Nanobody variants against an anti-sigma factor antagonist

The target is an anti-sigma factor antagonist: MNINLDLEIIDDQLSKKLLLSGEIDAYTAPKLKEALLPLTKETGKEVIVDLENVKYMDSTGLGVFISALKSSKEHNSSFKLINLQERVERLFKITSLDKIMTIENSLRGGNK

The starting nanobody, numbered sequentially along its chain, is: EVQLLESGGGLVQPGGSLRLSCAASGFNFSDELMYWVRQAPGKGPEWVSTISGDEGLTYYADSVKGRFTISRDNSKNTLYLQMNSLRAEDTAVYYCAKVLYDDGGNYLDYRGQGTLVTVSS

The two are predicted to dock like this:
């Protein structure tokens, strides 16, 4: 029933990159969590979530990324988000989750 | 209509404890990520703590880690902040908060009226 989120995993030697396209909400968050959490459990890997093609996210999506951050710390992997669109980046800023997440954003929106 | 009502603030000596409550209504509380923000006099808002709706996972600002505990009781639609080992720097108005989504697709930081915590000798 998760028709508004596509995801692709690109598995490199030192990192796993999850490419997301669509919307992250209560209907799609379970699919995202099922794909993302296992990636964070591999010690020594960098998990990168690419949000370039995600234009909408709600609080259920934030919850998934909070769970991924906790799992990455528990398993000594690293976890970061990249390429947030301005609207989604504002959600992290409003909730102050930008202060606990590693966000590297070439689309520019992390500064002041 | 979404409503958040904080309570439990007051005057406390350094090293003391307070428990803040936030009564929530007008939305499906158990599904929502909730957070506390505080604002000291003359300063901007400072994030304090977050609790997810899914698994109840918690995170804290470094300044409060180990001293504050966020929790929720979904049966009472209530968010809590237990504050121990209080310091003068913790003096602020404390707000519980959630995200609202407006008609234009924008995110809003919605907060209650706040409750004042004063830590002073």
């Amino acid at each position: 029933m998760n028709i508004n989120l596509d995801l692709e995993i690109i598995d490199d030697q030192l990192s796993k990159k999850l490419l997301l396209s669509g919307e992250i909400d209560a209907y799609t968050a379970p699919k995202l969590k099922e794909a993302l959490l296992p990636l964070t459990k591999e010690t020594g890997k960098e998990v990168i979530v690419d949000l370039e093609n995600v234009k909408y996210m709600d609080s259920t999506g934030l919850g998934v990324f909070i769970s991924a951050l906790k799992s990455s710390k528990e398993h000594n992997s690293s976890f970061k988000l990249i390429n947030l669109q301005e609207r989604v980046e504002r959600l992290f800023k409003i909730t102050s989750l930008d202060k606990i997440m590693t966000i590297e954003n070439s689309l520019r929106g992390g500064n002041k | 209509e979404v409503q958040l009502l904080e309570s439990g603030g007051g005057l406390v000596q350094p090293g003391g404890s307070l428990r803040l409550s936030c009564a929530a209504s007008g939305f499906n509380f158990s599904d929502e990520l909730m957070y506390w923000v505080r604002q000291a006099p003359g300063k901007g808002p400072e994030w304090v703590s977050t609790i997810s709706g899914d698994e109840g996972l918690t995170y804290y600002a470094d300044s409060v880690k180990g001293r504050f505990t966020i929790s929720r009781d979904n049966s009472k639609n209530t968010l809590y902040l237990q504050m121990n080992s209080l310091r003068a720097e913790d003096t602020a108005v404390y707000y519980c908060a959630k995200v609202l989504y407006d008609d234009g697709g924008n995110y809003l930081d919605y907060r209650g009226q706040g409750t004042l915590v004063t830590v002073s000798s």

All structures and binding outcomes here are computed predictions, and none comes from an experiment.

The first round makes the substitution L108→S in CDR3, which is predicted to be helpful and becomes the incumbent. Leucine and serine alike only graze target I94, so the differences lie elsewhere. Binder L33 gains a backbone hydrogen bond to target S59 and binder Y101 settles against target L91, while binder D109 loses its packing against target I94. The smaller side chain may let the loops seat differently.

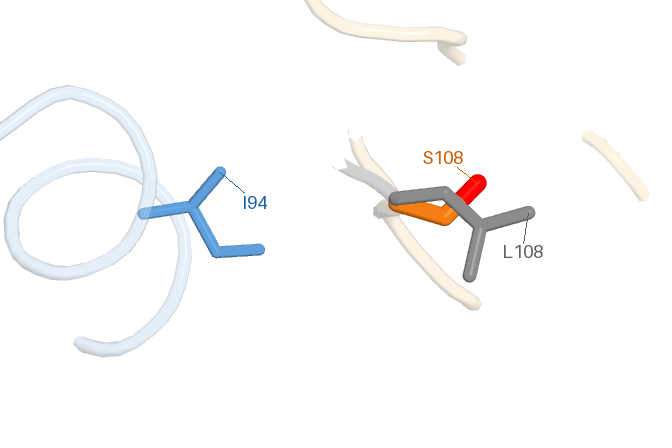
L108→S beside target I94, with the old side chain gray, the new one orange and the target residue blue. In every panel, a dashed line is a polar contact in that particular model; the discussion ignores those that don't recur across predictions.

Y35→V, in CDR1, is inferior by the score, so the tyrosine stays. Its light contact with target I94 gives way to an equally light one between valine and target T95, and binder L33 loses its backbone bond to target S59. The ring's bulk may help hold CDR1 in position.

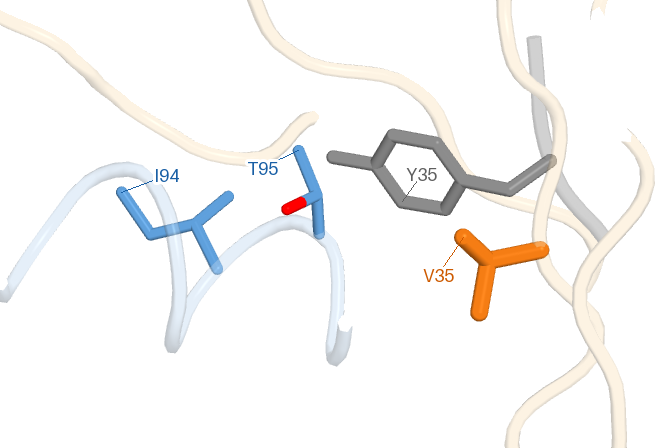
Y35→V with target I94 and T95.

Also in CDR1, E32→R is predicted to be very harmful and is dropped. Either side chain just brushes target S59, but the surroundings change. Binder Y101 picks up target Y56, while binder L33 loses its bond to target S59, and binder W47 and S52 come away from target K99 and I66, respectively. Reversing the charge seems to disturb the fit well beyond this residue.

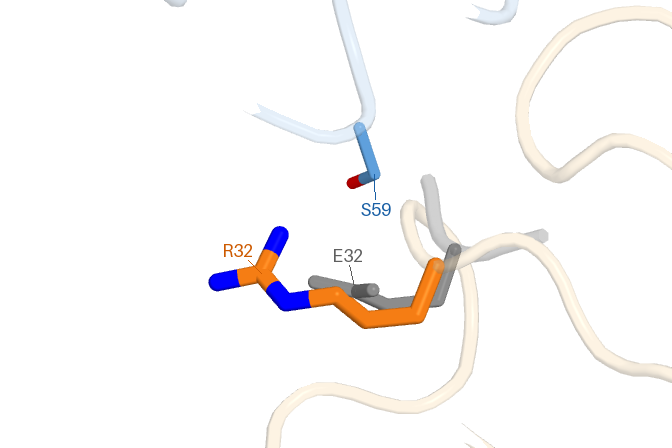
E32→R with target S59.

The next round tries L57→I in CDR2, which is superior by the score and is carried forward. Leucine rests against I66 and K70 on a target helix. Isoleucine keeps both and adds target S67, and framework residue W47 gains packing against target I100. Branching closer to the backbone probably fits this helical surface better while keeping the side chain hydrophobic.

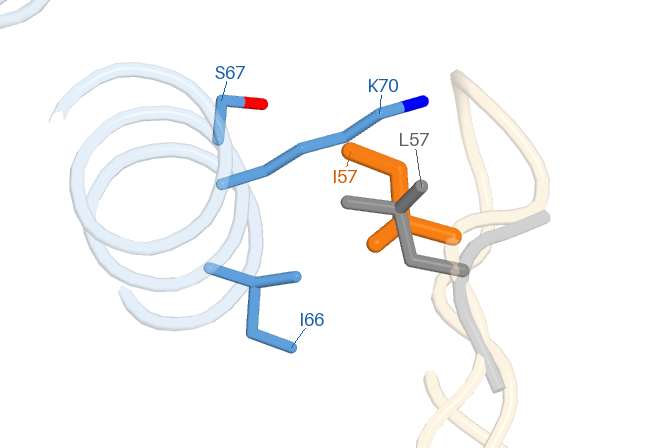
L57→I with target I66, S67 and K70.

V99→S, in CDR3, is predicted to be harmless but no improvement, and the incumbent keeps valine. Packing against target L91 is replaced by glancing contacts with target S59, L91, I94 and T95. Binder E32 gains a hydrogen bond to target S59, binder Y35 gains one to the backbone of target I94, and binder L33 reaches target L97. In return, binder L33 and Y101 lose their bonds to target S59, and Y101 leaves target D58. The gains and losses appear to cancel.

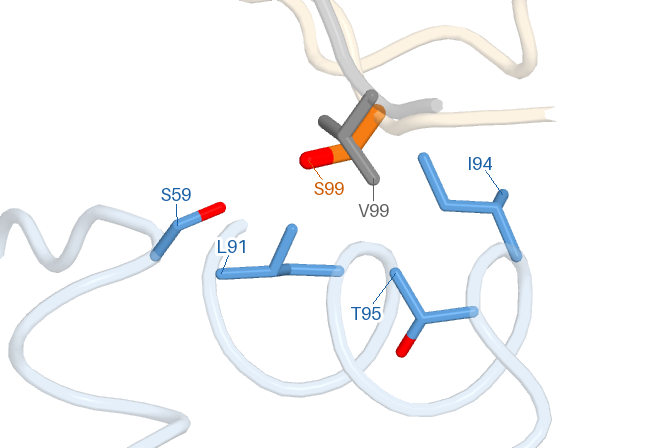
V99→S with target S59, L91, I94 and T95.

In CDR2, T50→I proves inferior by the score and is set aside. Threonine lies at the edge of contact with target T95 and L97, whereas isoleucine packs against L97. That looks like a reasonable hydrophobic pairing, and the contacts do not explain the result.

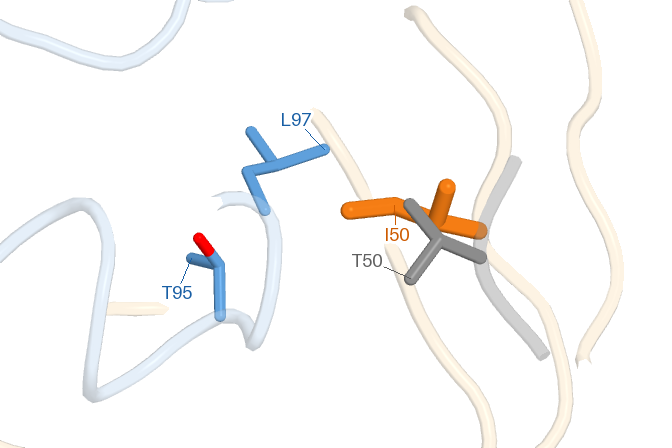
T50→I with target T95 and L97.

D102→Y in CDR3 leaves the score about level, and the incumbent stands. Tyrosine, like aspartate, only skims target Y56, so the added ring apparently finds nothing to settle against.

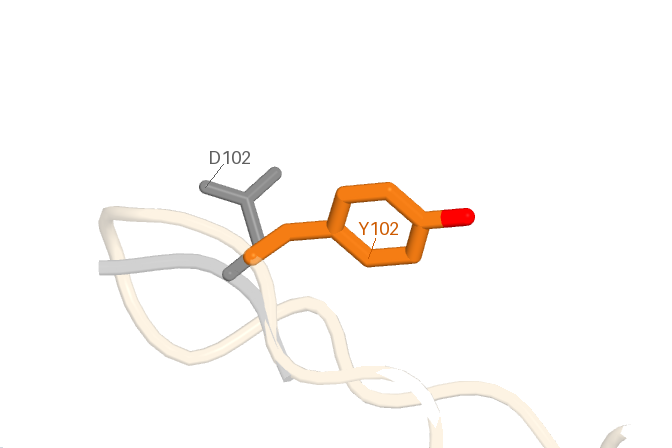
D102→Y, with no target residue near enough to draw.

Back in CDR2, I57→D is predicted to be harmful, and isoleucine is retained. Aspartate makes a hydrogen bond to target S67 but gives up the packing across target I66, S67 and K70. Binder Y59 gains a bond to the backbone of target K70, while binder L33 and S52 lose their packing against target T95 and I66, respectively. Despite the nearby lysine, this patch seems to prefer nonpolar cover to a short acid.

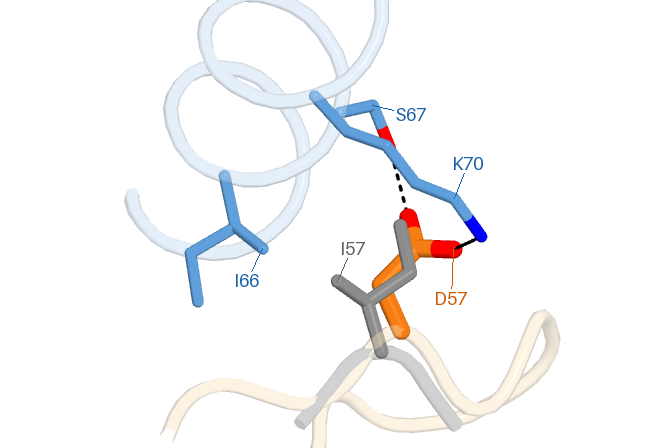
I57→D with target I66, S67 and K70.

The CDR3 substitution D102→L is predicted to be neutral and is not adopted. Aspartate's faint contact with target Y56 disappears, and leucine finds no lasting partner. Since acidic, aromatic and aliphatic residues fare alike, this position probably lies outside the working interface.

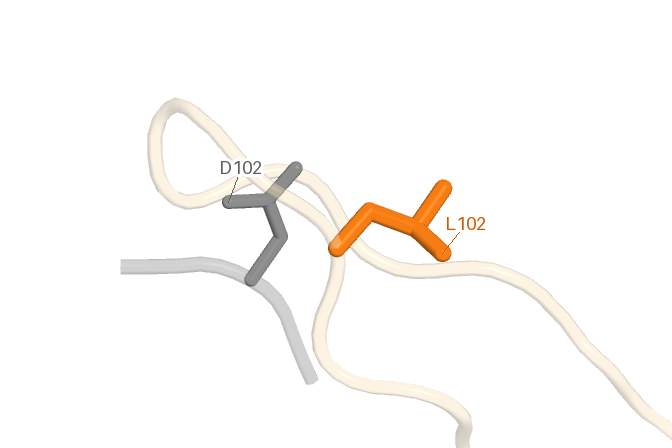
D102→L, with no target residue within drawing range.

With E32→T in CDR1, the design is inferior by the score, so glutamate remains. Threonine makes no consistent target contact, though glutamate itself hardly reaches target S59. Removing the negative charge costs something and reversing it costs much more, which suggests an electrostatic role that the direct contacts do not reveal.

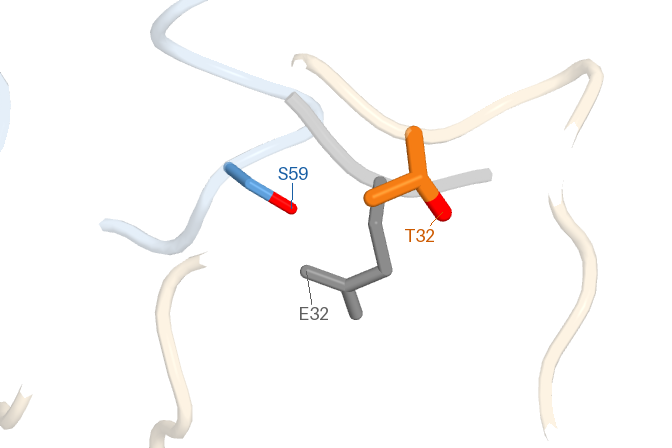
E32→T with target S59.

Next door, D31→I is predicted to be helpful and joins the incumbent. Aspartate's backbone hydrogen bond to target S59 is lost, and isoleucine makes only passing contact with target S59 and T60. Those changes do not account for a gain. One possibility is that an uncharged side chain is easier to accommodate at this rim of the interface.

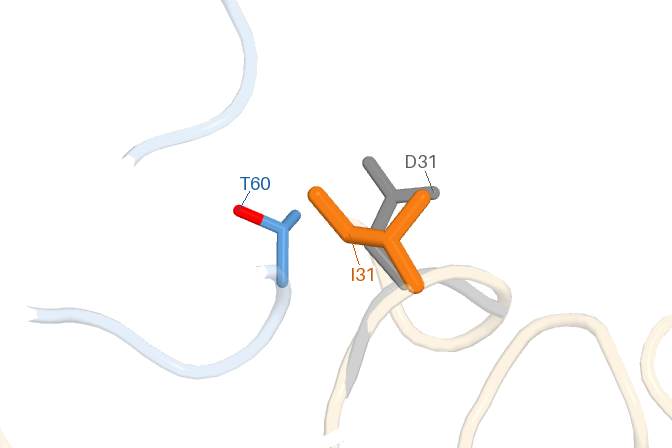
D31→I with target T60.

Y107→L, in CDR3, is inferior by the score and is discarded. Tyrosine lies against target Y56, R87 and L91 and hydrogen-bonds to the backbone of target M57. Leucine instead packs against target R90, L91 and I94, with a backbone bond to R90. Binder Y101 takes over the contacts with target Y56 and M57 but surrenders its packing and hydrogen bond at target S59. Leucine seems unable to span the target's helix and loop, leaving Y101 to compensate at a cost.

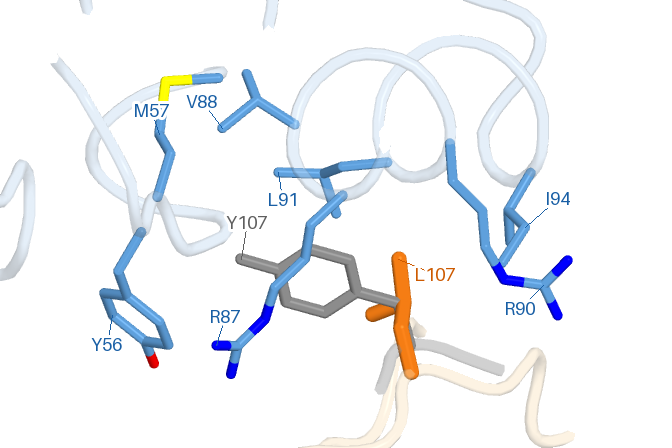
Y107→L among target Y56, M57, R87, R90, L91 and I94.

The following round makes L33→Y in CDR1, which is predicted to be harmful and is not kept. Leucine sits against target L62, I66 and T95, with a backbone bond to target S59. Tyrosine preserves all of this, adding packing against target L97 and a hydrogen bond to the backbone of target T95. Contacts alone would suggest an improvement, so perhaps the ring crowds the site or its hydroxyl is costly to bury.

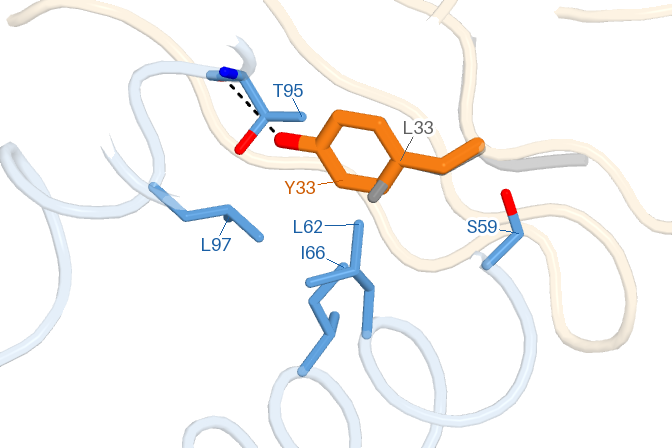
L33→Y among target S59, L62, I66, T95 and L97.

Y107→N in CDR3 is inferior by the score, leaving the incumbent unchanged. Asparagine holds on to target L91 and makes a backbone bond to target R90, but lacks tyrosine's contacts with target Y56, M57 and R87. Binder I31 gains a backbone bond to target S59, while binder V99 slips off target L91. As with leucine, the likely problem is reach, since neither smaller residue replaces a long ring with a polar tip.

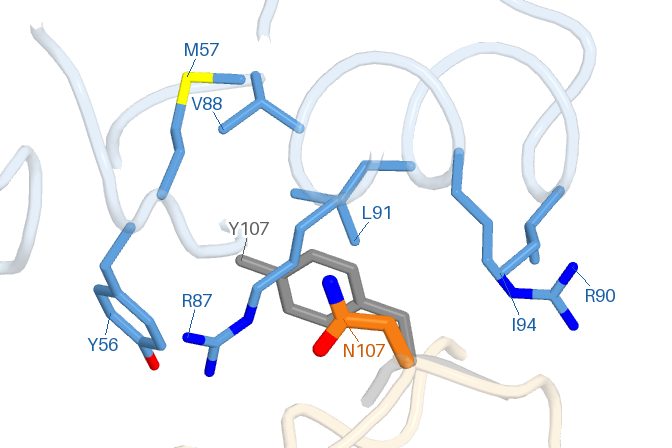
Y107→N among target Y56, M57, R87, R90, L91 and I94.

In CDR2, Y59→K is predicted to be severely harmful and is rejected. Tyrosine covers target I66, L69 and I100 and bonds to the backbone of target K70, whereas lysine retains only I100. Binder L33 also loses its packing against target I66 and T95, and a new salt bridge from binder D54 to target K33 does not make up the difference. A flexible, charged chain is probably a poor cover for this hydrophobic patch.

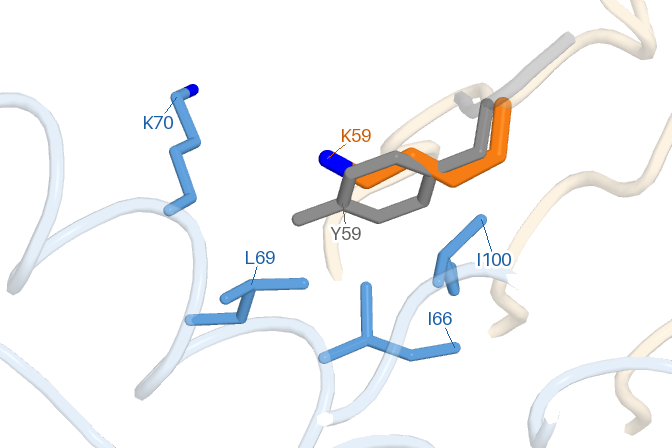
Y59→K with target I66, L69, K70 and I100.

G105→E in CDR3 is predicted to be harmless, without benefit, and glycine stays. The hydrogen bond to target R87 survives, as might be expected of one made by the binder's backbone. Binder D54 gains a salt bridge to target K33 and binder Y101 meets target M57, while binder L33 loses target I66. The glutamate itself forms no salt bridge with the arginine.

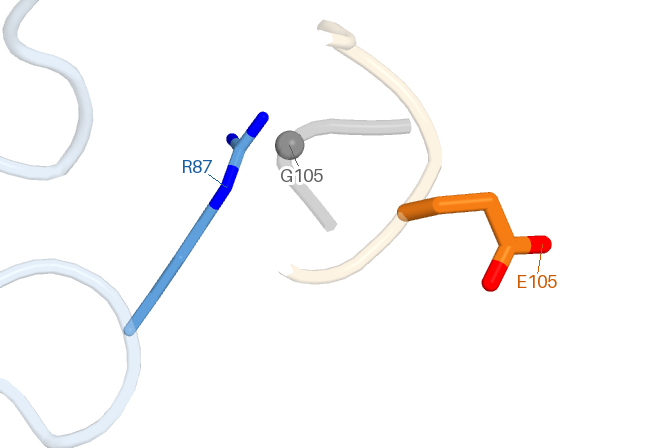
G105→E with target R87.

D109→E, also in CDR3, is superior by the score and becomes the new incumbent. Aspartate packs against target I94 while glutamate only grazes it, but binder Y35 now hydrogen-bonds to the backbone of that same target residue. The benefit may be indirect, with the longer acid making room for Y35 to engage.

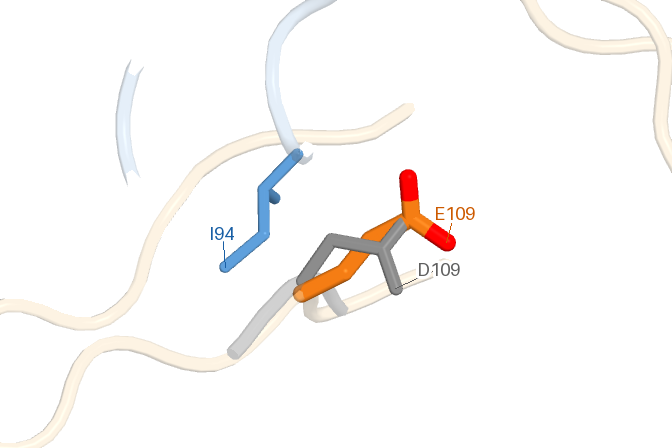
D109→E with target I94.

L33→P in CDR1 is far inferior by the score, and leucine is kept. Proline packs against target S59, L62 and I66 but loses target T95, which binder V99 picks up. The backbone hydrogen bond to target S59 also goes. Proline has no amide hydrogen to donate and restricts the backbone, and either property could underlie the penalty.

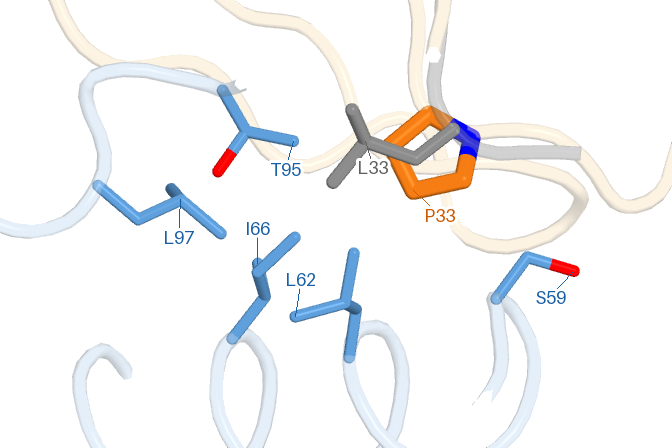
L33→P among target S59, L62, I66, T95 and L97.

The best design overall carries D31→I, L57→I, L108→S and D109→E. It is far superior to the start by the score, and its interface is predicted with confidence. Its sequence is: EVQLLESGGGLVQPGGSLRLSCAASGFNFSIELMYWVRQAPGKGPEWVSTISGDEGITYYADSVKGRFTISRDNSKNTLYLQMNSLRAEDTAVYYCAKVLYDDGGNYSEYRGQGTLVTVSS

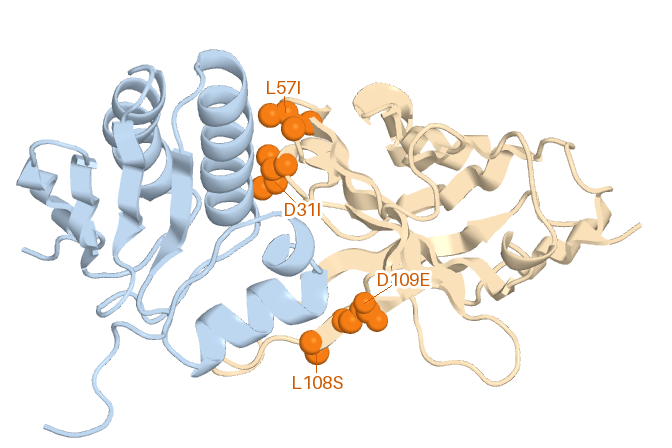
The final complex, with the target pale blue, the binder pale orange and the side chains that differ from the start as orange spheres.

Against this target, the predictions favor well-fitted hydrophobic side chains on the helices, with polar bonds around them. Binder position 33 suits leucine, which covers target L62, I66 and T95 while its backbone bonds to target S59. Position 57 does best with isoleucine against target I66, S67 and K70, and position 59 with tyrosine over target I66, L69 and I100. Tyrosine is also preferred at 107, linking the target loop at Y56 and M57 to the helix at R87 and L91, and at 35, beside target I94 and T95. Binder W47, S52, E55 and Y101 add modelled contacts, including a salt bridge from E55 to target K33, though no substitution tests them.

Around the binder's rim, the predictions favor isoleucine at 31, glutamate at 32 and 109, and serine at 108, and they tolerate the changes tried at 99, 102 and 105. They argue against aspartate at 57, lysine at 59, smaller residues at 35 or 107, loss of the acid at 32 and proline at 33. They also disfavor tyrosine at 33 and isoleucine at 50, even though both touch more of the target.